The most distinctive residue at this site is a tryptophan one position from the end of the target chain, on a strand whose backbone is available for pairing. The target is an FAD-binding FR-type domain-containing protein (possibly just one domain of it) from unclassified Euryarchaeota, and the binder is a 76-residue minibinder. All structures and binding effects here are computed, with nothing measured.

Target: MMREPAPARSSAVPKPAVAELPVKFRSGKHTAVVKEVFDIATKYPETYLIRFTFENEPVFDFEPGQFISLFAEKDGKRISRPYSIASWPENKDHLELCIKVVEGGFMSNYLHKVPVGTKLGSIGPLGRFVMPEPVEHDTVFVATGTGVAPFVSMLGHLFATGLDAGRTFTVVHGVRYVHDLIYRDLFERWEREHLNFRFLPTVSRPETPDWKGHVGYVQKVLQEEIKDPRTKQVYICGLHDMVEQVNALCRELGFALIRFEKWD

Starting binder: MPKSQEELLEEAKNLLRAIDAAGTGVYDKENQEDDESSSSASSSSIRSALESFASMSKEEQKELLELLKEMLEDLR

Here is the predicted structure of the unmutated complex.
Amino acid sequence: MMREPAPARSSAVPKPAVAELPVKFRSGKHTAVVKEVFDIATKYPETYLIRFTFENEPVFDFEPGQFISLFAEKDGKRISRPYSIASWPENKDHLELCIKVVEGGFMSNYLHKVPVGTKLGSIGPLGRFVMPEPVEHDTVFVATGTGVAPFVSMLGHLFATGLDAGRTFTVVHGVRYVHDLIYRDLFERWEREHLNFRFLPTVSRPETPDWKGHVGYVQKVLQEEIKDPRTKQVYICGLHDMVEQVNALCRELGFALIRFEKWD
Amino acid sequence: MPKSQEELLEEAKNLLRAIDAAGTGVYDKENQEDDESSSSASSSSIRSALESFASMSKEEQKELLELLKEMLEDLR
């Protein structure tokens, strides 16, 4: 079950000295093509995954934690919305976003029903909510709702590249109901596959006594489960009030480094 | 008077930096250096976008600047 870092994973083939650009950032306009749309939390307001390829170009490279903005038209007016990229750069098959339906909102409802093959304008990748490499601290990710999306991207990248070696990673994910725990199967699989990873879901309103995990908000989990915060870094992503409260708590607990991204 | 290429590039740079930073923050307990820990990675994305922008016609540049302004308004 334990995955040990393999010293030869990057040394199997000598790298060319100069022939290839080390990073290909294709920031700018891209035409996104809908590849797949499906629900991962099926009770209203639903949460769904939407996957894209790009017209006449490969899935572009990006840094985990970055977002794209998608453009659509409503009644002759252009509307844009940013979405954190939930896939990781090693996935060359598609780019994935995780979107919760917003009652009365346009884009989240439009994309939920969009046919496969639909083309949308997009701009990206952009954003500075990223994880510098190498990872120099054990890391705690704190998210509510779809704020977990950038952390899926970061962890997927870390595990795919072995950059997690020698560090621990913990996801604290808060949702209202058990059925809102998106990416739960993925995180539980990663917890089985990686001894240095913990998944700590918390549910503020469990509907039955069948839920055996944490009950309440992410702050409670941080206080109960995270030891030695002064040697750790924390990343916080979600709704404005959660981010502000958790940031204040993490400063009080003495985390060495705090990064956050607020959503309205 | 039409804007120079340098003025268009500076406007694009300012818009991209604002979009990049929207809603984010960094606190480094030991160094007190807010906003610097991710700037190099973010700078690569902005540099790539500015290179693409610089290669566009003025008509294309004007259109992209309007899109960037709309994105920033939608982030606020």

The binder's short strand pairs with the target's terminal strand around I258 and F260. Its first helix meets the target's L126 loop, its second lies by target F25 and S27, and its third crosses the sheet bearing target F71, R78 and I123.

## Variant 1: T24->G

Binder T24, in the strand, hydrogen bonds to target R128 and rests against E261. Binding is evaluated for T24->G, which is predicted to hurt it badly. Glycine only grazes target F260 and E261. Elsewhere, binder I19 picks up target L126, while binder S48 loses its hydrogen bond to target F25. Threonine favors strand geometry, so glycine probably loosens the backbone as well as removing contacts.

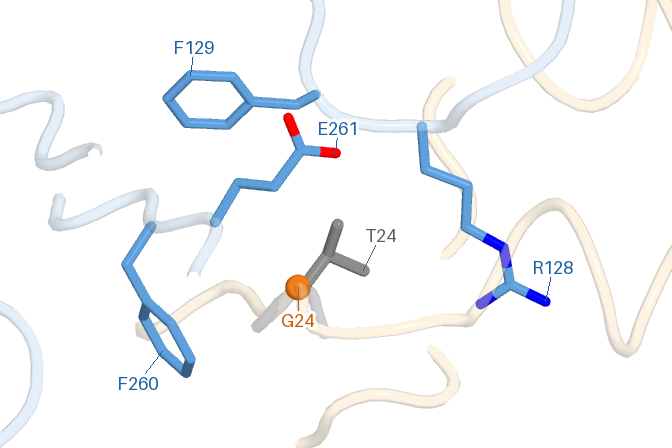
T24->G near target R128, F260 and E261, with the old side chain gray, the new one orange and target residues blue. Dashes in these pictures mark polar contacts in a single prediction; the text follows the consensus of the predictions, so the two can differ.

## Variant 2: L67->A

Binder L67, on the third helix, sits against target K29, F71, R78 and I123. Relative to the best design so far, L67->A weakens the predicted association. Alanine reaches only F71, and is likely too small to engage the rest of this patch.

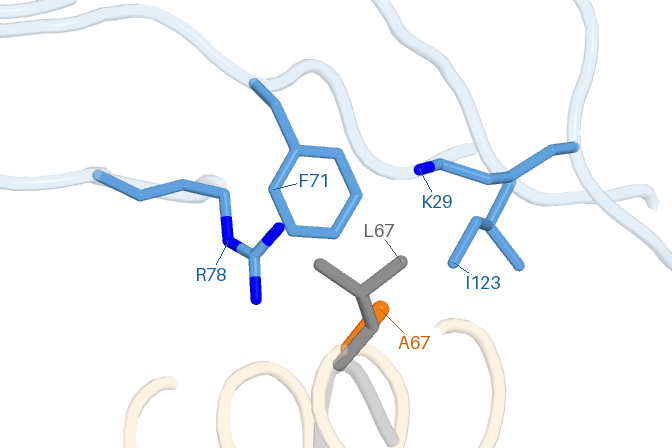
L67->A beside target K29, F71, R78 and I123.

## Variant 3: L67->E and D74->L

Binder L67 changes together with D74, which hydrogen bonds to the side chain and backbone of target S80. This variant loses a great deal of predicted affinity. E67 forms a salt bridge with target R78 but leaves K29, F71 and I123, while L74 trades its hydrogen bonds for contact with target R81 and P82. Binder E70 also loses its salt bridge to R78, and binder M71 comes off target F71. Lost packing and lost hydrogen bonds could both matter, so neither substitution can take the blame alone.

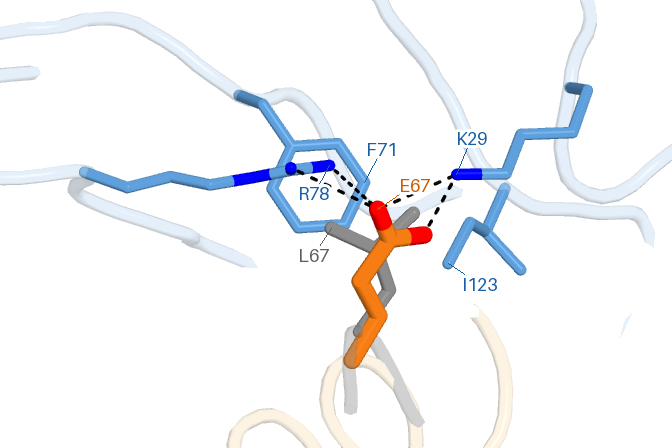
L67->E beside target K29, F71, R78 and I123.

## Variant 4: S37->W

Binder S37 lies in a long polar loop and has no steady contact with the target. In the calculation, S37->W hurts binding severely. The complex cannot be modelled reliably, so contacts offer no explanation. A large, hydrophobic indole may disturb how the loop folds or approaches the target.

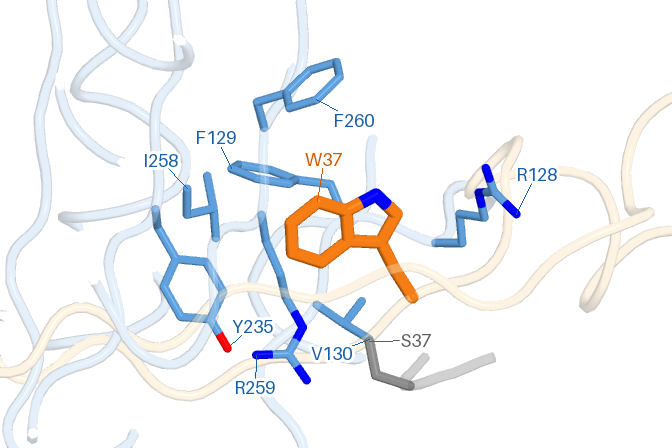
S37->W laid onto the earlier design's pose, near target R128, F129, R259 and F260.

## Variant 5: A21->Y and G23->Q

Binder A21, on the first helix, touches target R128, and G23, just before the strand, makes a backbone hydrogen bond with target K262. Compared with the best design so far, the pair greatly weakens the predicted association. No dependable placement of the binder emerges. Extra bulk may crowd this turn, or the turn may need glycine's flexibility, but the two substitutions are not separated.

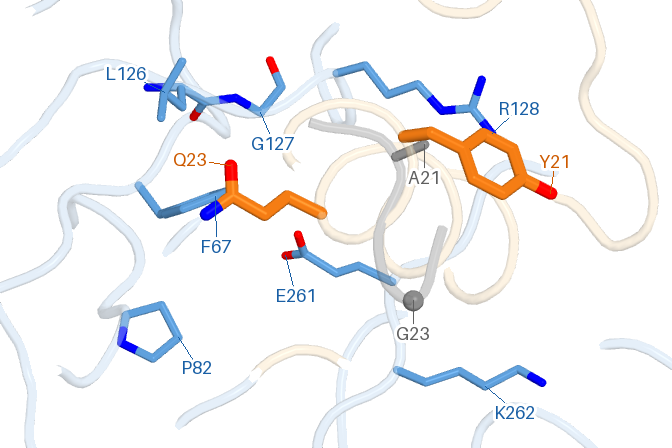
A21->Y and G23->Q laid onto the earlier design's pose, near target L126, R128, E261 and K262.

## Variant 6: L64->F

Binder L64, on the third helix, contacts only target K29. The L64->F variant gains predicted affinity and becomes the best design so far. The ring keeps K29 and also reaches target G28 and I123. Glycine leaves backbone exposed for a flat ring to cover, and the broader packing probably outweighs the loss of binder D74's hydrogen bond to the backbone of target S80.

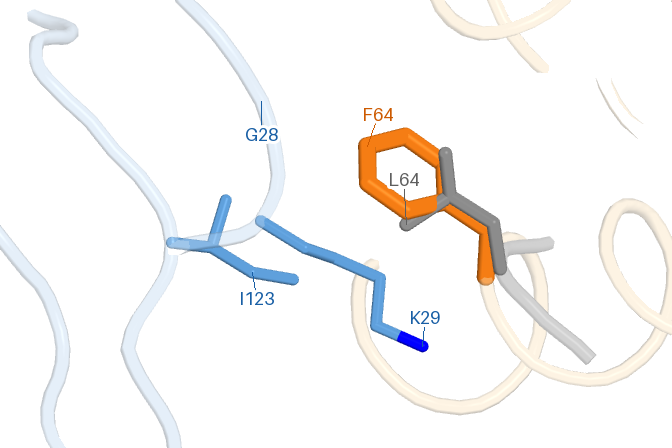
L64->F beside target G28, K29 and I123.

## Variant 7: S52->A

Binder S52, on the second helix, just brushes target S27. Evaluated for binding, S52->A is predicted neither to help nor to hurt, and is not kept. Alanine has no steady target contact, and a salt bridge from binder E63 to target K29 also disappears. Both interactions seem peripheral.

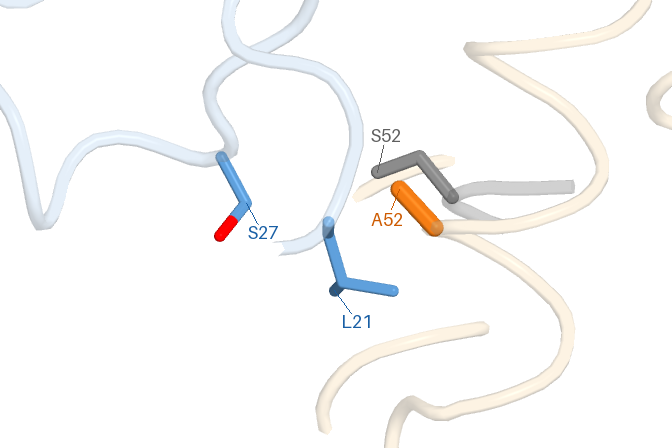
S52->A near target L21 and S27.

## Variant 8: E70->Q

Binder E70, on the third helix, forms a salt bridge with target R78. Relative to the best design so far, E70->Q leaves the modelled association about the same, so glutamate stays. Glutamine leans on target F71 instead, and binder D74 regains its hydrogen bond to the backbone of target S80. These gains may offset the missing charge pair, or the pair may be worth little in competition with water.

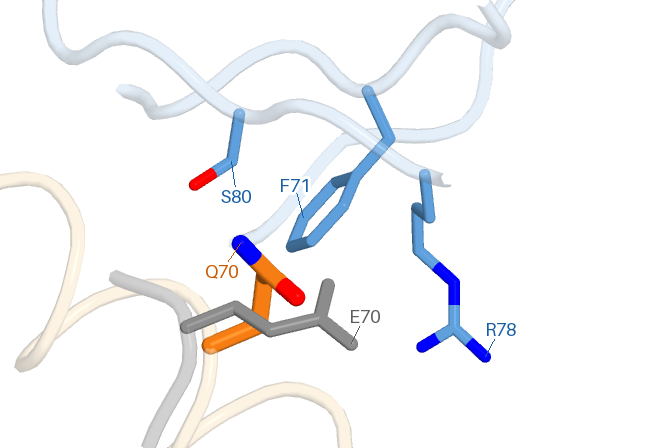
E70->Q among target F71, R78 and S80.

## Variant 9: L16->I

Binder L16, on the first helix, nestles against target L126. The L16->I variant loses predicted affinity. Isoleucine hardly reaches L126. The two isomers are similarly hydrophobic, so shape is the likely cause: isoleucine branches closer to the backbone and is also less comfortable in a helix.

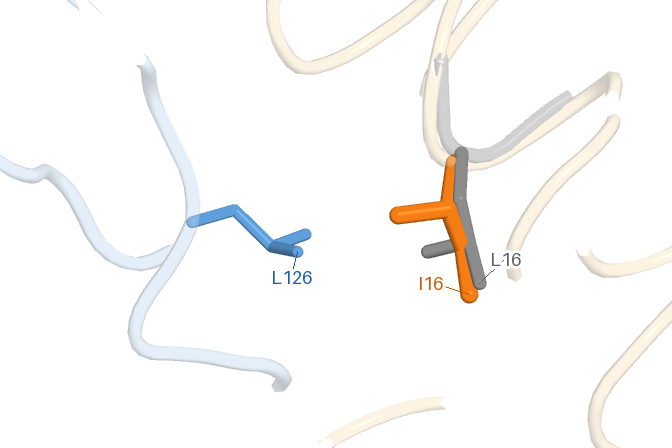
L16->I beside target L126.

## Variant 10: E36->L

Binder E36, in the long loop, hydrogen bonds through its backbone to target R128. Computed binding is neither helped nor hurt by E36->L, and it is not carried forward. Leucine finds no lasting partner on the target, which suggests the original bond contributes little.

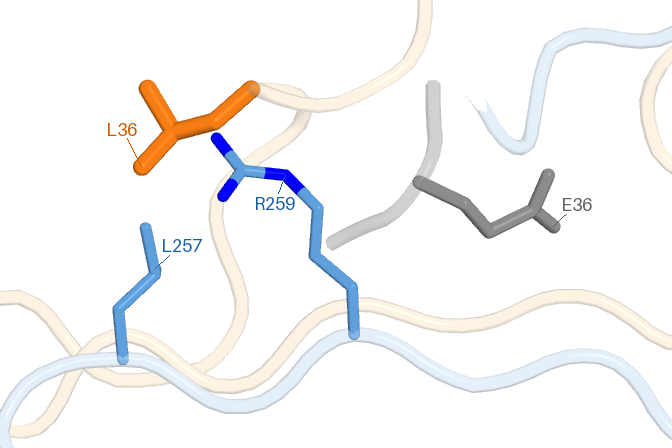
E36->L near target L257 and R259, with the old binder laid onto the new pose.

## Variant 11: G23->V and L67->F

Binder G23 bonds to the backbone of target K262, while binder L67 covers target K29, F71, R78 and I123. Against the best design so far, these substitutions sharply weaken the predicted association. The binder's position becomes uncertain, leaving no contacts to interpret. Both variants that replace G23 behave this way, hinting that the turn needs glycine. Each carries a second substitution, though, and here the new ring could also be too bulky.

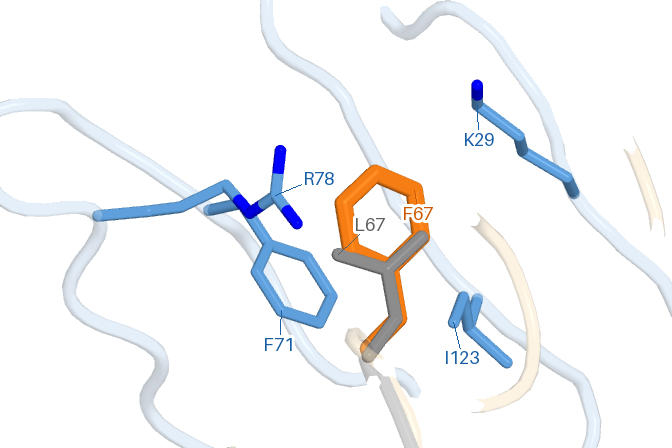
L67->F beside target K29, F71, R78 and I123.

## Variant 12: L67->D

Binder L67, still against target K29, F71, R78 and I123, now changes alone. The L67->D variant gains predicted affinity and becomes the best design so far, with F64 retained. Aspartate gives up K29 but stays against F71, R78 and I123, and adds a salt bridge to R78. Binder E70 switches from R78 to a hydrogen bond with the backbone of target S80, and binder A49 gains a backbone hydrogen bond with target S27.

The likely advantage is that aspartate pairs with the arginine while preserving most of the packing. Alanine loses most of that packing, and the longer glutamate makes the salt bridge without touching F71 or I123. The glutamate comparison is imperfect, since that variant also carries D74->L and lacks F64.

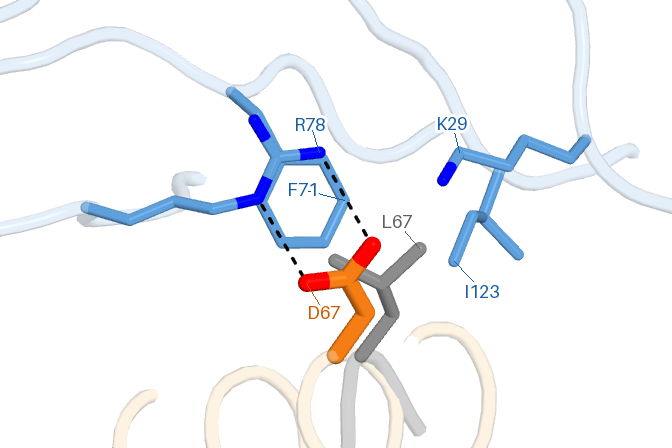
L67->D beside target K29, F71, R78 and I123.

## Variant 13: S48->E

Binder S48, on the second helix, touches target F25 and S27 and hydrogen bonds to both backbones. The binding prediction for S48->E shows neither help nor harm, so serine stays. Glutamate keeps the bond to S27 and forms a salt bridge with target R26, but lets go of F25, as does binder S44. Binder S52 now meets F25, and binder D20 gains a salt bridge with target R128. The gains and losses appear to cancel.

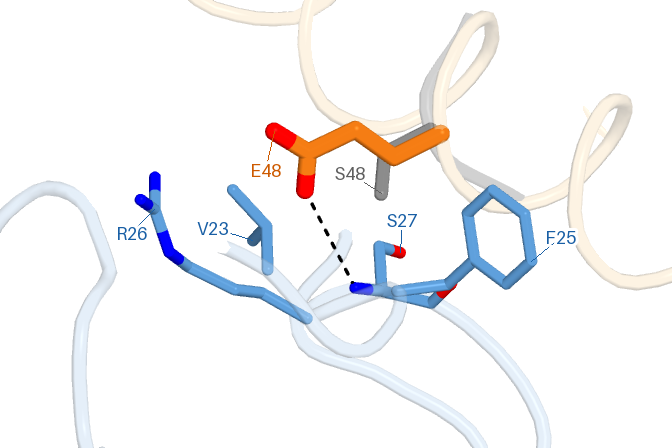
S48->E near target F25, R26 and S27.

## Variant 14: G25->L

Binder G25, in the strand, makes a backbone hydrogen bond with target F260. Relative to the best design so far, G25->L weakens the computed association. Leucine keeps that bond and adds contact with F260. Its neighbor T24 exchanges packing against target E261 for a hydrogen bond to it, and also touches target F129. These contacts do not explain the decline, though fitting in a side chain may strain the strand pairing.

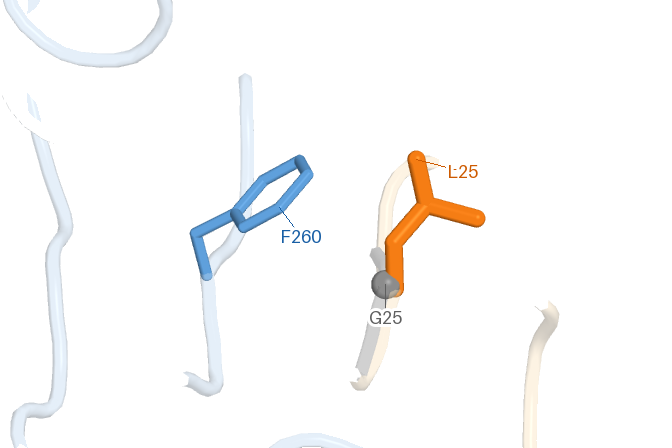
G25->L beside target F260.

## Variant 15: D28->N

Binder D28, at the end of the strand, lies against target L257. The D28->N variant keeps its predicted affinity and is not adopted. Asparagine is nearly the same shape and makes the same contact, so the charge appears unimportant here.

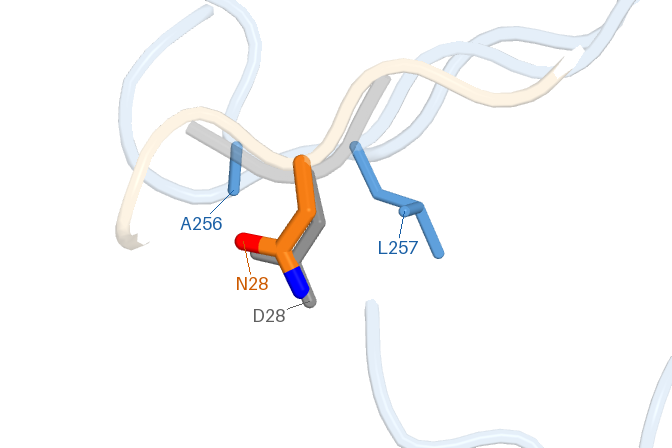
D28->N near target A256 and L257.

## Variant 16: S48->D

Binder S48, with its hydrogen bonds to the backbones of target F25 and S27, is now replaced by the shorter acid. S48->D is predicted neither to help nor to hurt binding, and serine again remains. Aspartate touches target R26 and S27 and forms a salt bridge with R26, but both hydrogen bonds go, along with the contacts of binder positions 44 and 48 with F25. As with glutamate, reaching R26 seems only to repay what is lost.

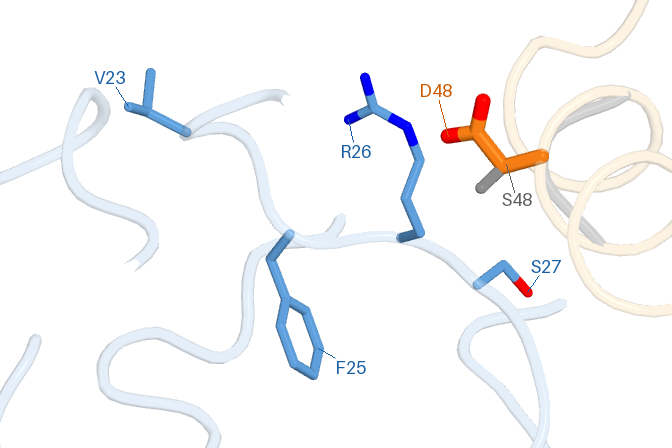
S48->D near target F25, R26 and S27.

## Variant 17: S44->P and I46->V

Near the start of the second helix, binder S44 rests against target F25, while I46 has no steady target contact. Compared with the best design so far, the pair strengthens the predicted association, and both are kept. P44 stays against F25, and V46 lightly touches target L126. Binder S45 gains a hydrogen bond to target S27, while binder A21 leaves target R128. Proline suits a helix's first turn and the face of an aromatic ring, so it may steady this segment, but neither substitution is tested alone.

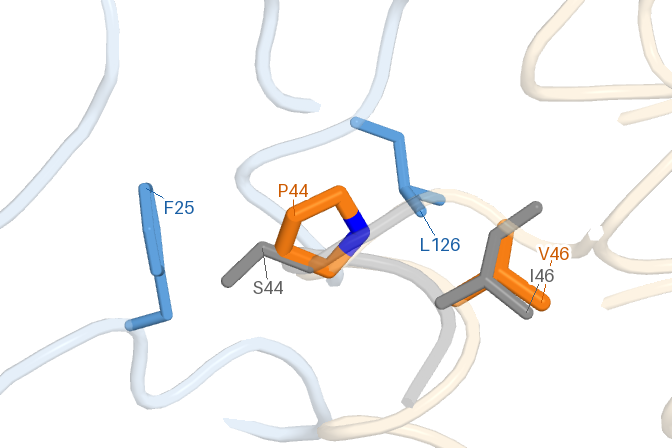
S44->P and I46->V near target F25 and L126.

## What this target wants from a binder

The best design overall carries S44->P, I46->V, L64->F and L67->D, and is predicted to bind far better than the start, with a confidently modelled interface.

Final binder: MPKSQEELLEEAKNLLRAIDAAGTGVYDKENQEDDESSSSASSPSVRSALESFASMSKEEQKEFLEDLKEMLEDLR

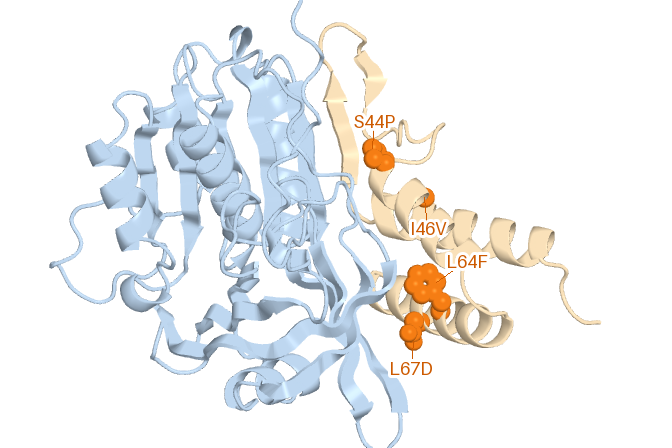
The final complex, with the target pale blue, the binder pale orange and side chains that differ from the start as orange spheres.

The predictions favor a binder segment, positions 23 to 29, that pairs with the backbone of target A256, I258, F260 and K262. Within it they favor threonine at 24, glycine at 25 and, less certainly, glycine at 23. On the first helix, leucine at 16 suits target L126 better than isoleucine does.

On the third helix, they favor an aromatic ring at 64 to cover target G28, K29 and I123, and a short acid at 67 that pairs with R78 while staying against F71 and I123. Binder L68, M71 and L75 add hydrophobic contact, with L75 reaching the target's near-terminal W263, though these positions are untested. On the second helix, they favor P44 and V46 as a pair, alongside serines that hydrogen bond to the target's F25 to S27 loop.

The changes to avoid, by these predictions, are stripping the side chain from 24 or 67, adding bulk at 25 or around the turn at 23, and putting tryptophan at 37. The substitutions tried at 28, 36, 48, 52 and 70 make little predicted difference, even when they add a salt bridge. A new charge pair seems most useful when the surrounding packing survives.